# Exploring a nanobody interface with a Pseudomonas NIPSNAP family protein

The target, a NIPSNAP family protein from Pseudomonas: MITCHVRYAIDPYQLPAFESYSRQWIGVVTRMGGQHHGYFLPAEGANNIAYCLFSFANLAEYERYRKESELDEECIRLVAEATQQRFILSYERTFLRPVLD

The starting nanobody: QVKLEESGGGLVQAGRSLRLSCAASEHISSDTLMGWFRQAPGKERESVAVIVLRNGKTSYADSVKGRFTISRDNAKKTLYLQMNSLKPEDTAVYYCAAWYFWGVEIYSWGQGTQVTVSS

The target site is mostly helical. It mixes nonpolar Ile76, Val79 and Ala80 with polar Glu70, Glu81, Thr83 and Gln84, beside a strand carrying Leu89 to Tyr91. Numbering is sequential along each chain and follows no antibody scheme. Every replacement is in the binder, whose binding loops are CDR1, CDR2 and CDR3. All structures and outcomes here come from computation, not experiment.

## Variant 1: L33R/V52A/F101N

Binder Leu33 grazes target Ile76, Val52 rests on it, and Phe101 in CDR3 lies among target Ser69, Glu70, Cys75, Ile76 and Val79. What does L33R/V52A/F101N do?

Result: It scores far below the starting design, with no reliable pose. Lost nonpolar contact around Ile76 is a plausible cause, though no single replacement can be blamed.

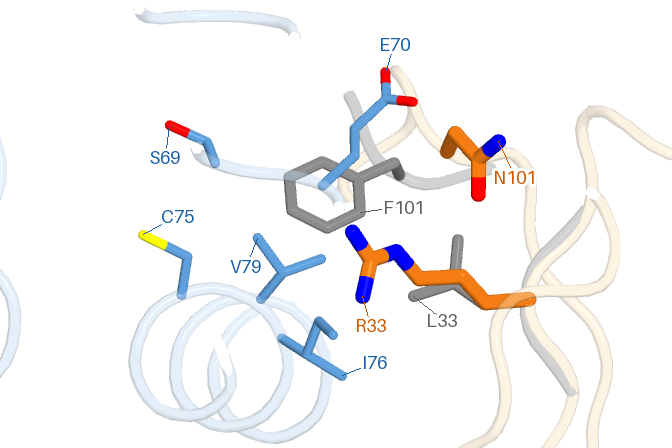
F101N and L33R near target Ser69, Glu70, Ile76 and Val79, with old side chains gray, new ones orange and target residues blue. Here and below, any dashes link polar atoms that lie close in one sampled model; the text follows the consensus of the predictions, so the two can differ.

## Variant 2: V50T/F101L/W102D

Binder Val50 and Phe101 both touch target Ile76. Binder Trp102 lies against target Trp25, Arg66 and Ser69 and hydrogen-bonds to Glu70 and, through backbone, Tyr91. How does V50T/F101L/W102D fare?

Result: The variant scores far below the start and cannot be placed with confidence. Two aromatic rings go at once, and the new aspartate may repel target Glu70.

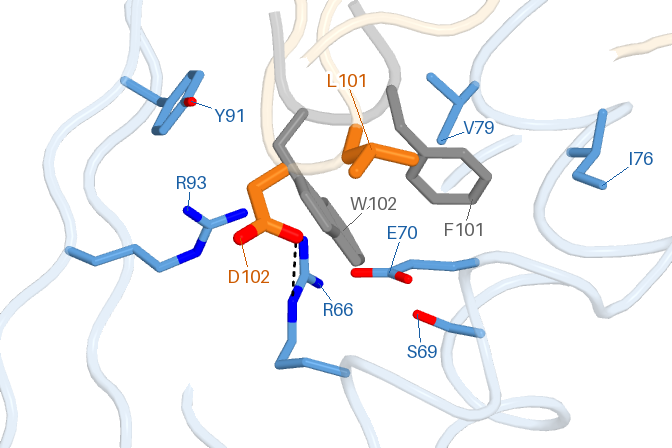
W102D and F101L near target Arg66, Ser69, Glu70 and Tyr91.

## Variant 3: D31K/Y107F

Neither Asp31 in CDR1 nor Tyr107 in CDR3 touches the target consistently. What follows from D31K/Y107F?

Result: It scores above the start and becomes the running best. Neither new residue makes a lasting contact, so the contacts leave this gain unexplained.

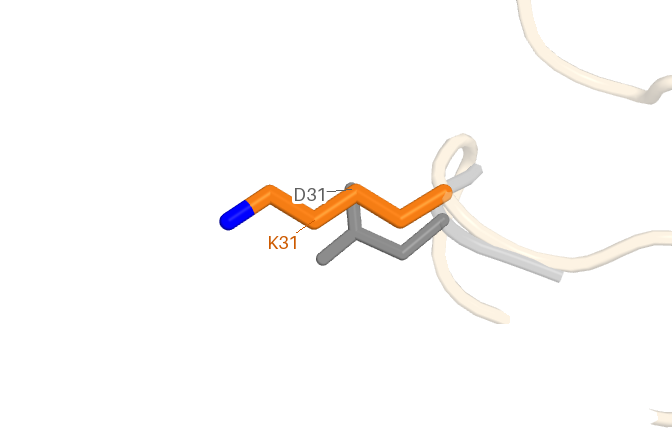
D31K, with no target residue close enough to draw.

## Variant 4: V52A/K57D

In CDR2, Val52 touches target Ile76, and Lys57 touches target Leu71 and Ile76. What happens with V52A/K57D?

Result: The pair scores far below the running best. The pose shifts, Ala52 loses steady contact, and Asp57 only brushes target Leu71. Binder Phe37 and Arg45 also leave target Gln84. The shorter side chains probably cover this nonpolar patch less well.

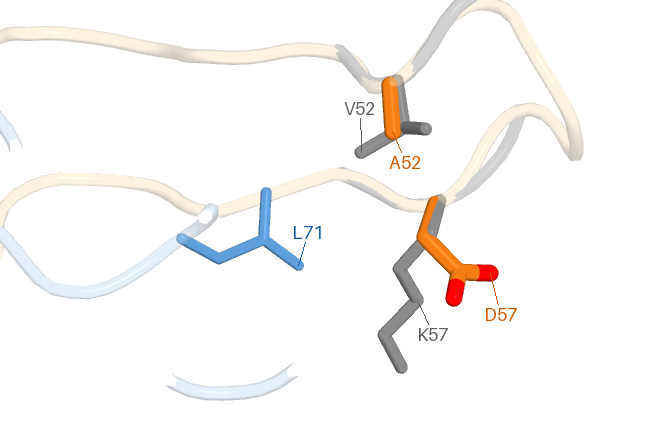
K57D and V52A near target Leu71.

## Variant 5: N55I/F101P/I106E

Binder Asn55 meets target Leu71, Phe101 sits against the target's Ile76 and Val79 patch, and Ile106 touches target Gln84. Where does N55I/F101P/I106E land?

Result: It scores far below the running best, and no dependable pose emerges. Proline removes the aromatic ring and may distort CDR3, but the other replacements could contribute.

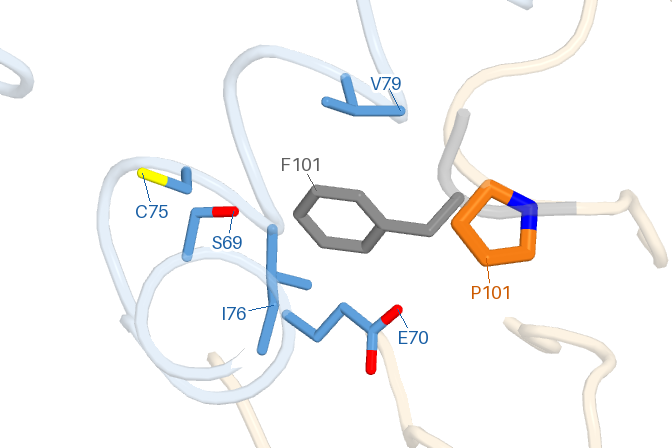
F101P near target Ser69, Glu70, Cys75, Ile76 and Val79.

## Variant 6: K57D/W99F/I106P

Binder Lys57 contacts target Leu71 and Ile76, Trp99 covers target Ala80 and Thr83, and Ile106 meets target Gln84. What comes of K57D/W99F/I106P?

Result: Scoring far above the running best, it takes that place. Asp57 touches target Ile76, Phe99 keeps target Thr83, and Pro106 has no steady partner.

The binder also shifts. Its Lys31 now forms a salt bridge with target Glu70, though close to the like charge of target Lys67, and its Leu33 reaches target Val79. Binder Val50 trades target Ile76 for Thr83 and Gln84, while binder Phe37 and Arg45 release Gln84. The gain may come from this new seating, and cannot be assigned to one replacement.

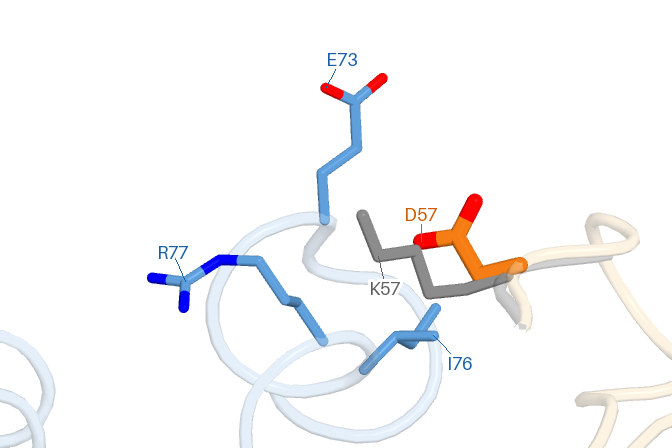
K57D near target Glu73, Ile76 and Arg77.

## Variant 7: F101L

Binder Phe101 now contacts target Ser69, Glu70, Ile76 and Val79. What does F101L do alone?

Result: This replacement scores far below the running best. Of those partners Leu101 keeps only Glu70, and binder Trp102 loses its hydrogen bond to that residue. Being nonpolar seems insufficient here, as the patch probably needs the breadth of the phenyl ring.

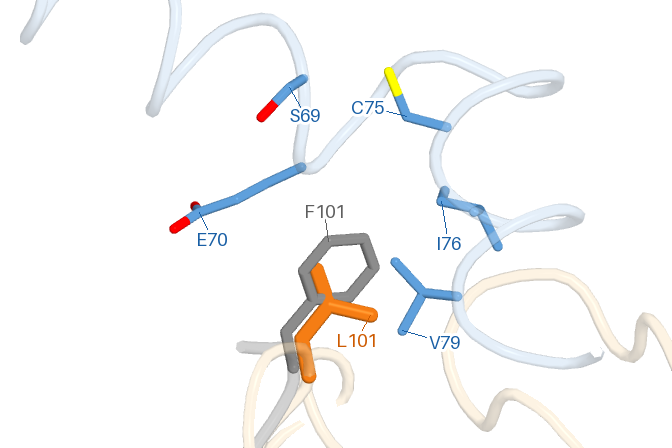
F101L near target Ser69, Glu70, Ile76 and Val79.

## Variant 8: V50G/S59V

Binder Val50 rests on target Thr83 and Gln84, and binder Ser59 also touches Gln84. How does V50G/S59V compare?

Result: It scores far below the running best, with its placement uncertain. Glycine removes a packing side chain and valine removes a hydroxyl, and either could spoil the fit around Gln84.

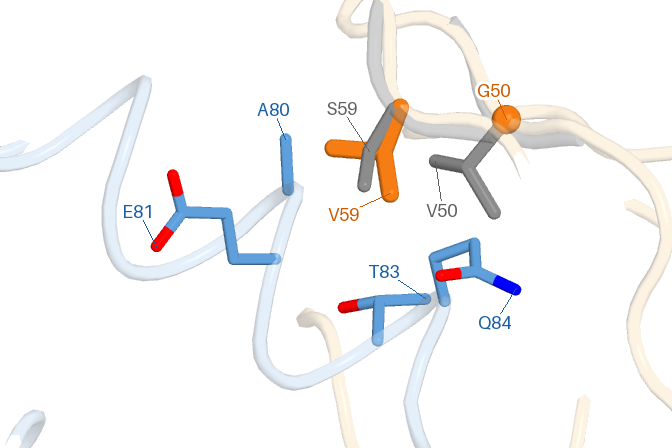
S59V and V50G near target Ala80, Glu81, Thr83 and Gln84.

## Variant 9: L33I/S59D/F101H

Binder Leu33 spans target Val79, Ala80 and Thr83, Ser59 meets target Gln84, and Phe101 covers the patch around target Ile76. What is the effect of L33I/S59D/F101H?

Result: The combination scores far below the running best and yields no trustworthy pose. Histidine may be too polar for its patch, and Asp59 may repel target Glu81.

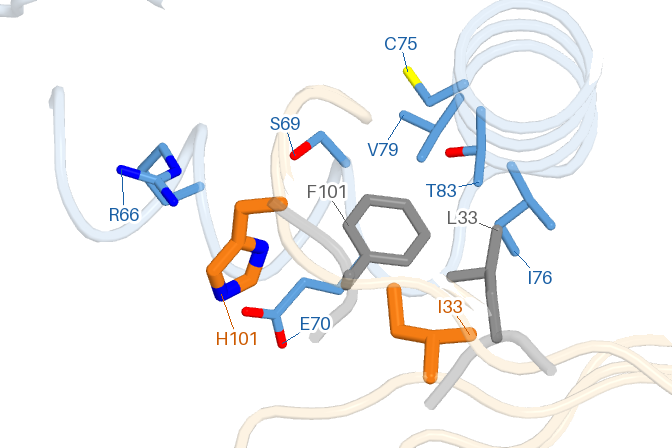
F101H and L33I near target Glu70, Ile76, Val79 and Thr83.

## Variant 10: V50H

The binder's compact Val50 sits against target Thr83 and Gln84. What does V50H bring?

Result: It scores far below the running best. The binder adopts a different pose, with His50 on target Ile76. A larger, more polar ring probably does not fit where valine sits.

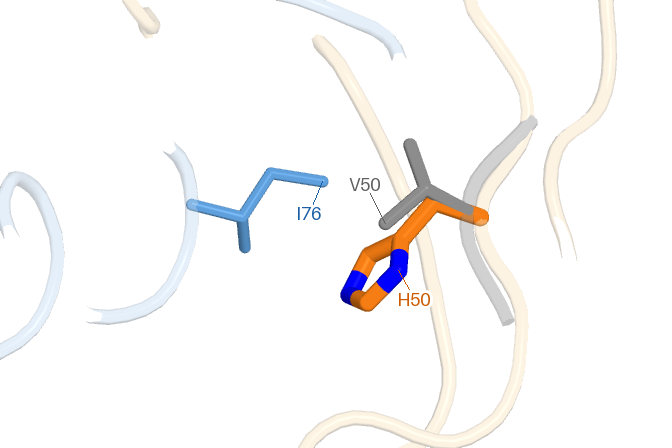
V50H near target Ile76.

## Variant 11: D57N/F99N

Binder Asp57 touches target Ile76, and Phe99 lies on target Thr83. How does D57N/F99N do?

Result: This pair scores far below the running best. Asn57 retains its contact, but Asn99 only skims Thr83, and Ser47 in the binder's framework loses a hydrogen bond to target Gln84 and contact with target Arg86. That suggests the missing ring matters, without isolating it.

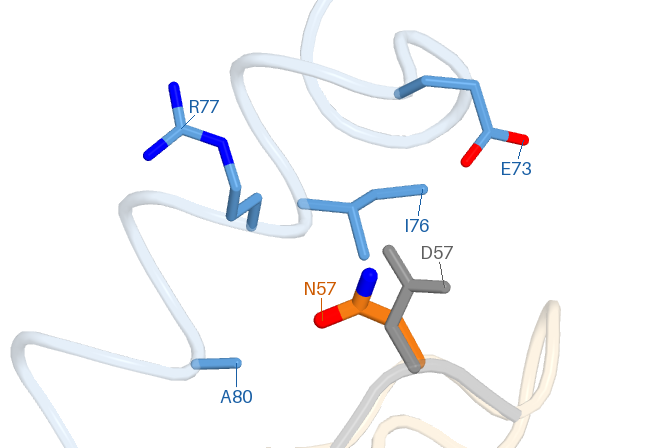
D57N near target Glu73, Ile76, Arg77 and Ala80.

## Variant 12: F99D

Binder Phe99 presents its ring to target Thr83. What happens with F99D by itself?

Result: It scores far below the running best, and the pose is unresolved. A short, charged side chain is probably costly to bury where the ring supplies nonpolar packing.

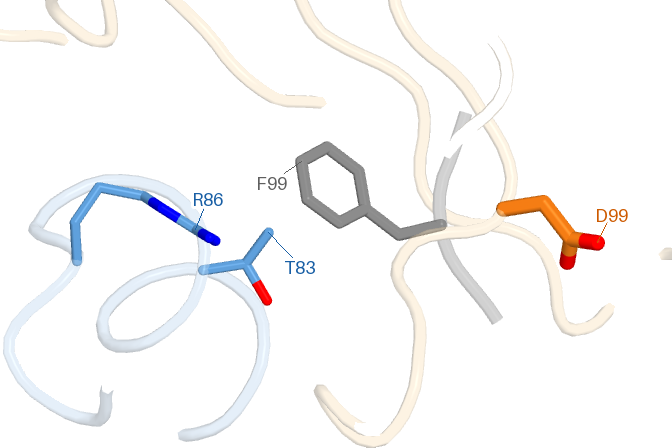
F99D near target Thr83 and Arg86.

## Variant 13: K31N/V52W/F99Q

Binder Lys31 pairs with target Glu70 near target Lys67, Val52 touches target Ile76, and Phe99 meets target Thr83. Where does K31N/V52W/F99Q stand?

Result: The variant scores far below the running best, without a credible pose. A lost salt bridge, crowding at position 52 and polarity at position 99 could each contribute.

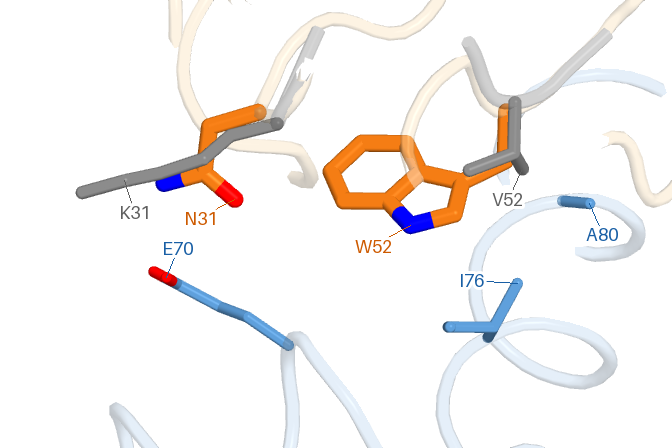
V52W and K31N near target Glu70, Ile76 and Ala80.

## Variant 14: D57Y

Binder Asp57 rests against target Ile76. What does D57Y change?

Result: It scores above the running best and is carried forward. Tyr57 lies along target Arg77 and Ala80 and hydrogen-bonds to target Glu81, which gains a bond from binder Ser59 too. Tyrosine appears to suit this stretch of helix by offering both a packing surface and a hydroxyl for the acid.

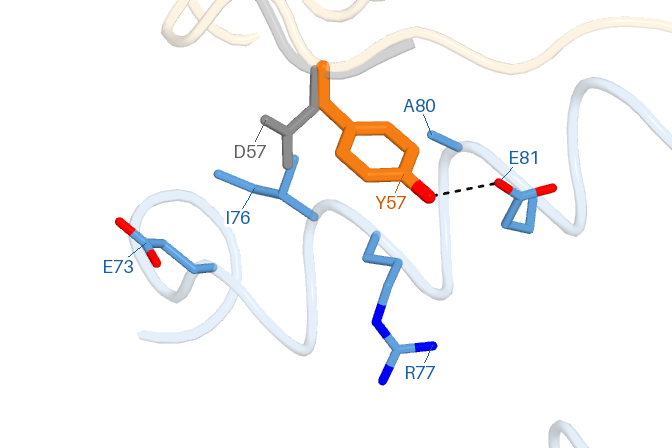
D57Y near target Ile76, Arg77, Ala80 and Glu81.

## Variant 15: V50R/Y57D

Binder Val50 contacts target Thr83 and Gln84, while Tyr57 engages target Arg77, Ala80 and Glu81. How does V50R/Y57D turn out?

Result: It scores far below the running best and has no reliable placement. Restoring aspartate undoes the previous gain, and arginine, like histidine, is probably too bulky at position 50.

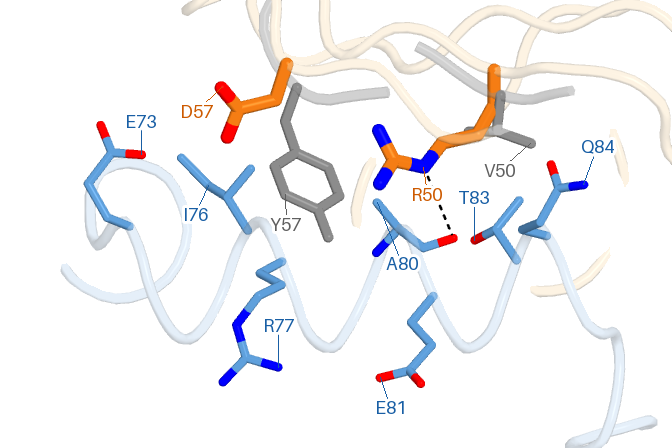
V50R and Y57D near target Arg77, Glu81, Thr83 and Gln84.

## Variant 16: V52A/Y57R

Binder Val52 sits on target Ile76, with Tyr57 along target Arg77, Ala80 and Glu81. What follows from V52A/Y57R?

Result: The design scores far below the running best. In a shifted pose, Ala52 only grazes target Glu70 and Ile76, and Arg57 moves to target Glu73 and Ile76. Binder Lys31 loses its salt bridge, and Leu33 leaves target Val79 and Ala80. Either replacement may unseat CDR1 in this way.

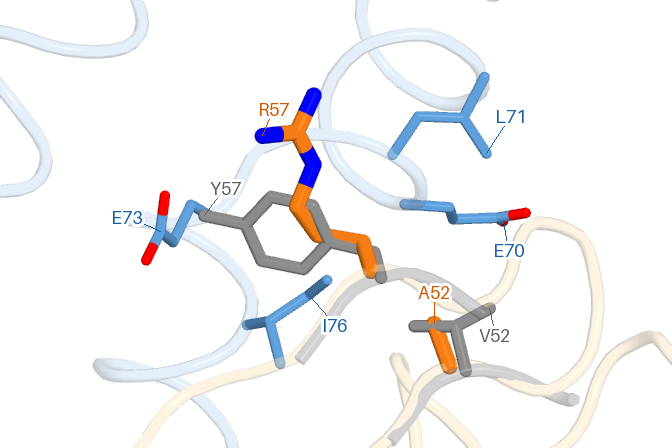
Y57R and V52A near target Glu70, Leu71, Glu73 and Ile76.

## Variant 17: L33I/S59N

Binder Leu33 covers target Val79, Ala80 and Thr83, and Ser59 hydrogen-bonds to target Glu81 while touching Gln84. What does L33I/S59N do?

Result: It scores about level with the running best, which is retained. Ile33 touches the same residues more lightly, Asn59 contacts Glu81 and Gln84 without the hydrogen bond, and binder Val50 gains target Ala80. Small losses and gains may cancel.

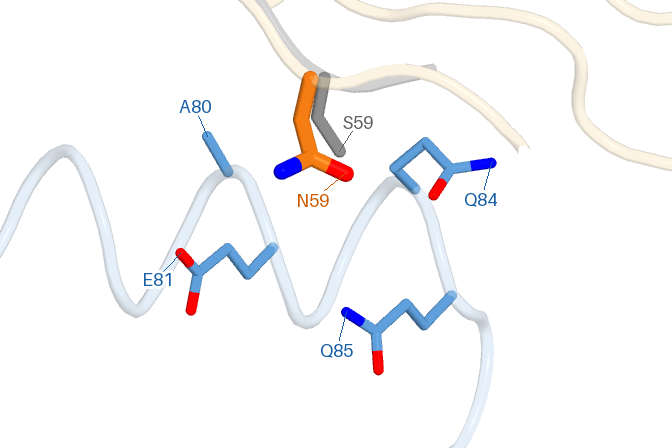
S59N near target Ala80, Glu81, Gln84 and Gln85.

## Variant 18: N55K/S59P/F101L

Binder Asn55 touches target Ile76, Ser59 meets target Glu81 and Gln84, and Phe101 spans target Ser69, Glu70, Ile76 and Val79. How does N55K/S59P/F101L fare?

Result: It scores far below the running best. Lys55 gains a salt bridge with target Glu73, Pro59 touches target Ala80, Glu81 and Gln84 without hydrogen bonding, and Leu101 keeps only target Glu70 and Val79. F101L, costly alone in variant 7, could account for the drop.

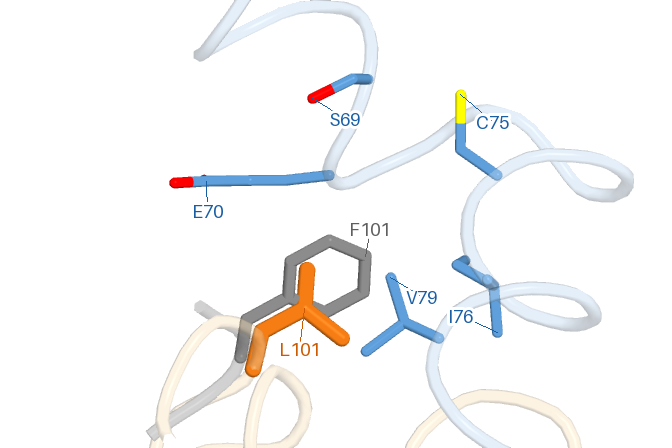
F101L near target Ser69, Glu70, Cys75, Ile76 and Val79.

## Variant 19: N55R/S59R

Binder Asn55 lies against target Ile76, and Ser59 hydrogen-bonds to target Glu81 beside Gln84. What comes of N55R/S59R?

Result: The pair scores below the running best. Arg55 keeps Ile76 and hydrogen-bonds to the backbone of target Leu71, while Arg59 bonds to target Gln85 in place of Glu81. Binder Leu33 loses target Ala80, however, and Ser47 loses a bond to target Gln84 and contact with Arg86. The long side chains may disturb more than they add.

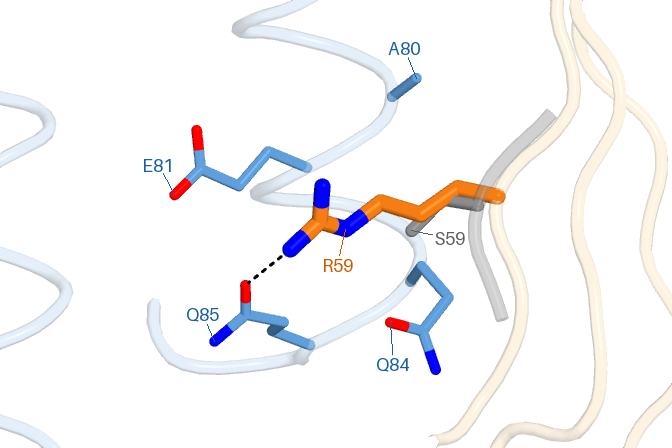
S59R near target Ala80, Glu81, Gln84 and Gln85.

## What does this target want from a binder?

The best design is variant 14, which carries D31K/K57Y/W99F/I106P/Y107F. It scores far above the start and has a confidently predicted interface.

Its sequence: QVKLEESGGGLVQAGRSLRLSCAASEHISSKTLMGWFRQAPGKERESVAVIVLRNGYTSYADSVKGRFTISRDNAKKTLYLQMNSLKPEDTAVYYCAAFYFWGVEPFSWGQGTQVTVSS

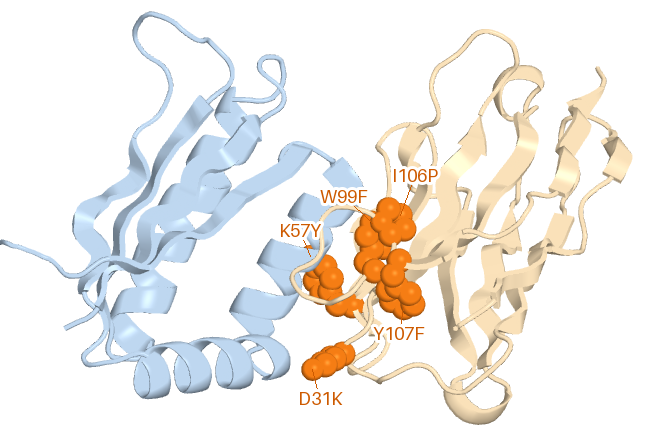
The final complex, with the target pale blue, the binder pale orange and side chains that differ from the start as orange spheres.

The predictions favor an aromatic CDR3. The clearest cases are Phe101, across target Ser69, Glu70, Ile76 and Val79, and Phe99, on target Thr83. Binder Trp102 engages target Trp25, Arg66, Glu70 and Tyr91, and binder Val104 lies along target Ile88 to Tyr91, though neither is tested alone.

Along the helix, they favor compact Val50 against target Thr83 and Gln84, and Tyr57 reaching target Glu81. Combined replacements give less direct support for Val52 on target Ile76, a branched nonpolar residue at binder position 33 and a small, neutral polar one at 59. Binder Lys31 pairs with target Glu70 in the pose that arrives with K57D/W99F/I106P.

The predictions argue against giving up the ring at binder position 101, putting polar residues at 99, or adding bulk at 50. They also disfavor buying a new salt bridge or hydrogen bond at the cost of existing packing.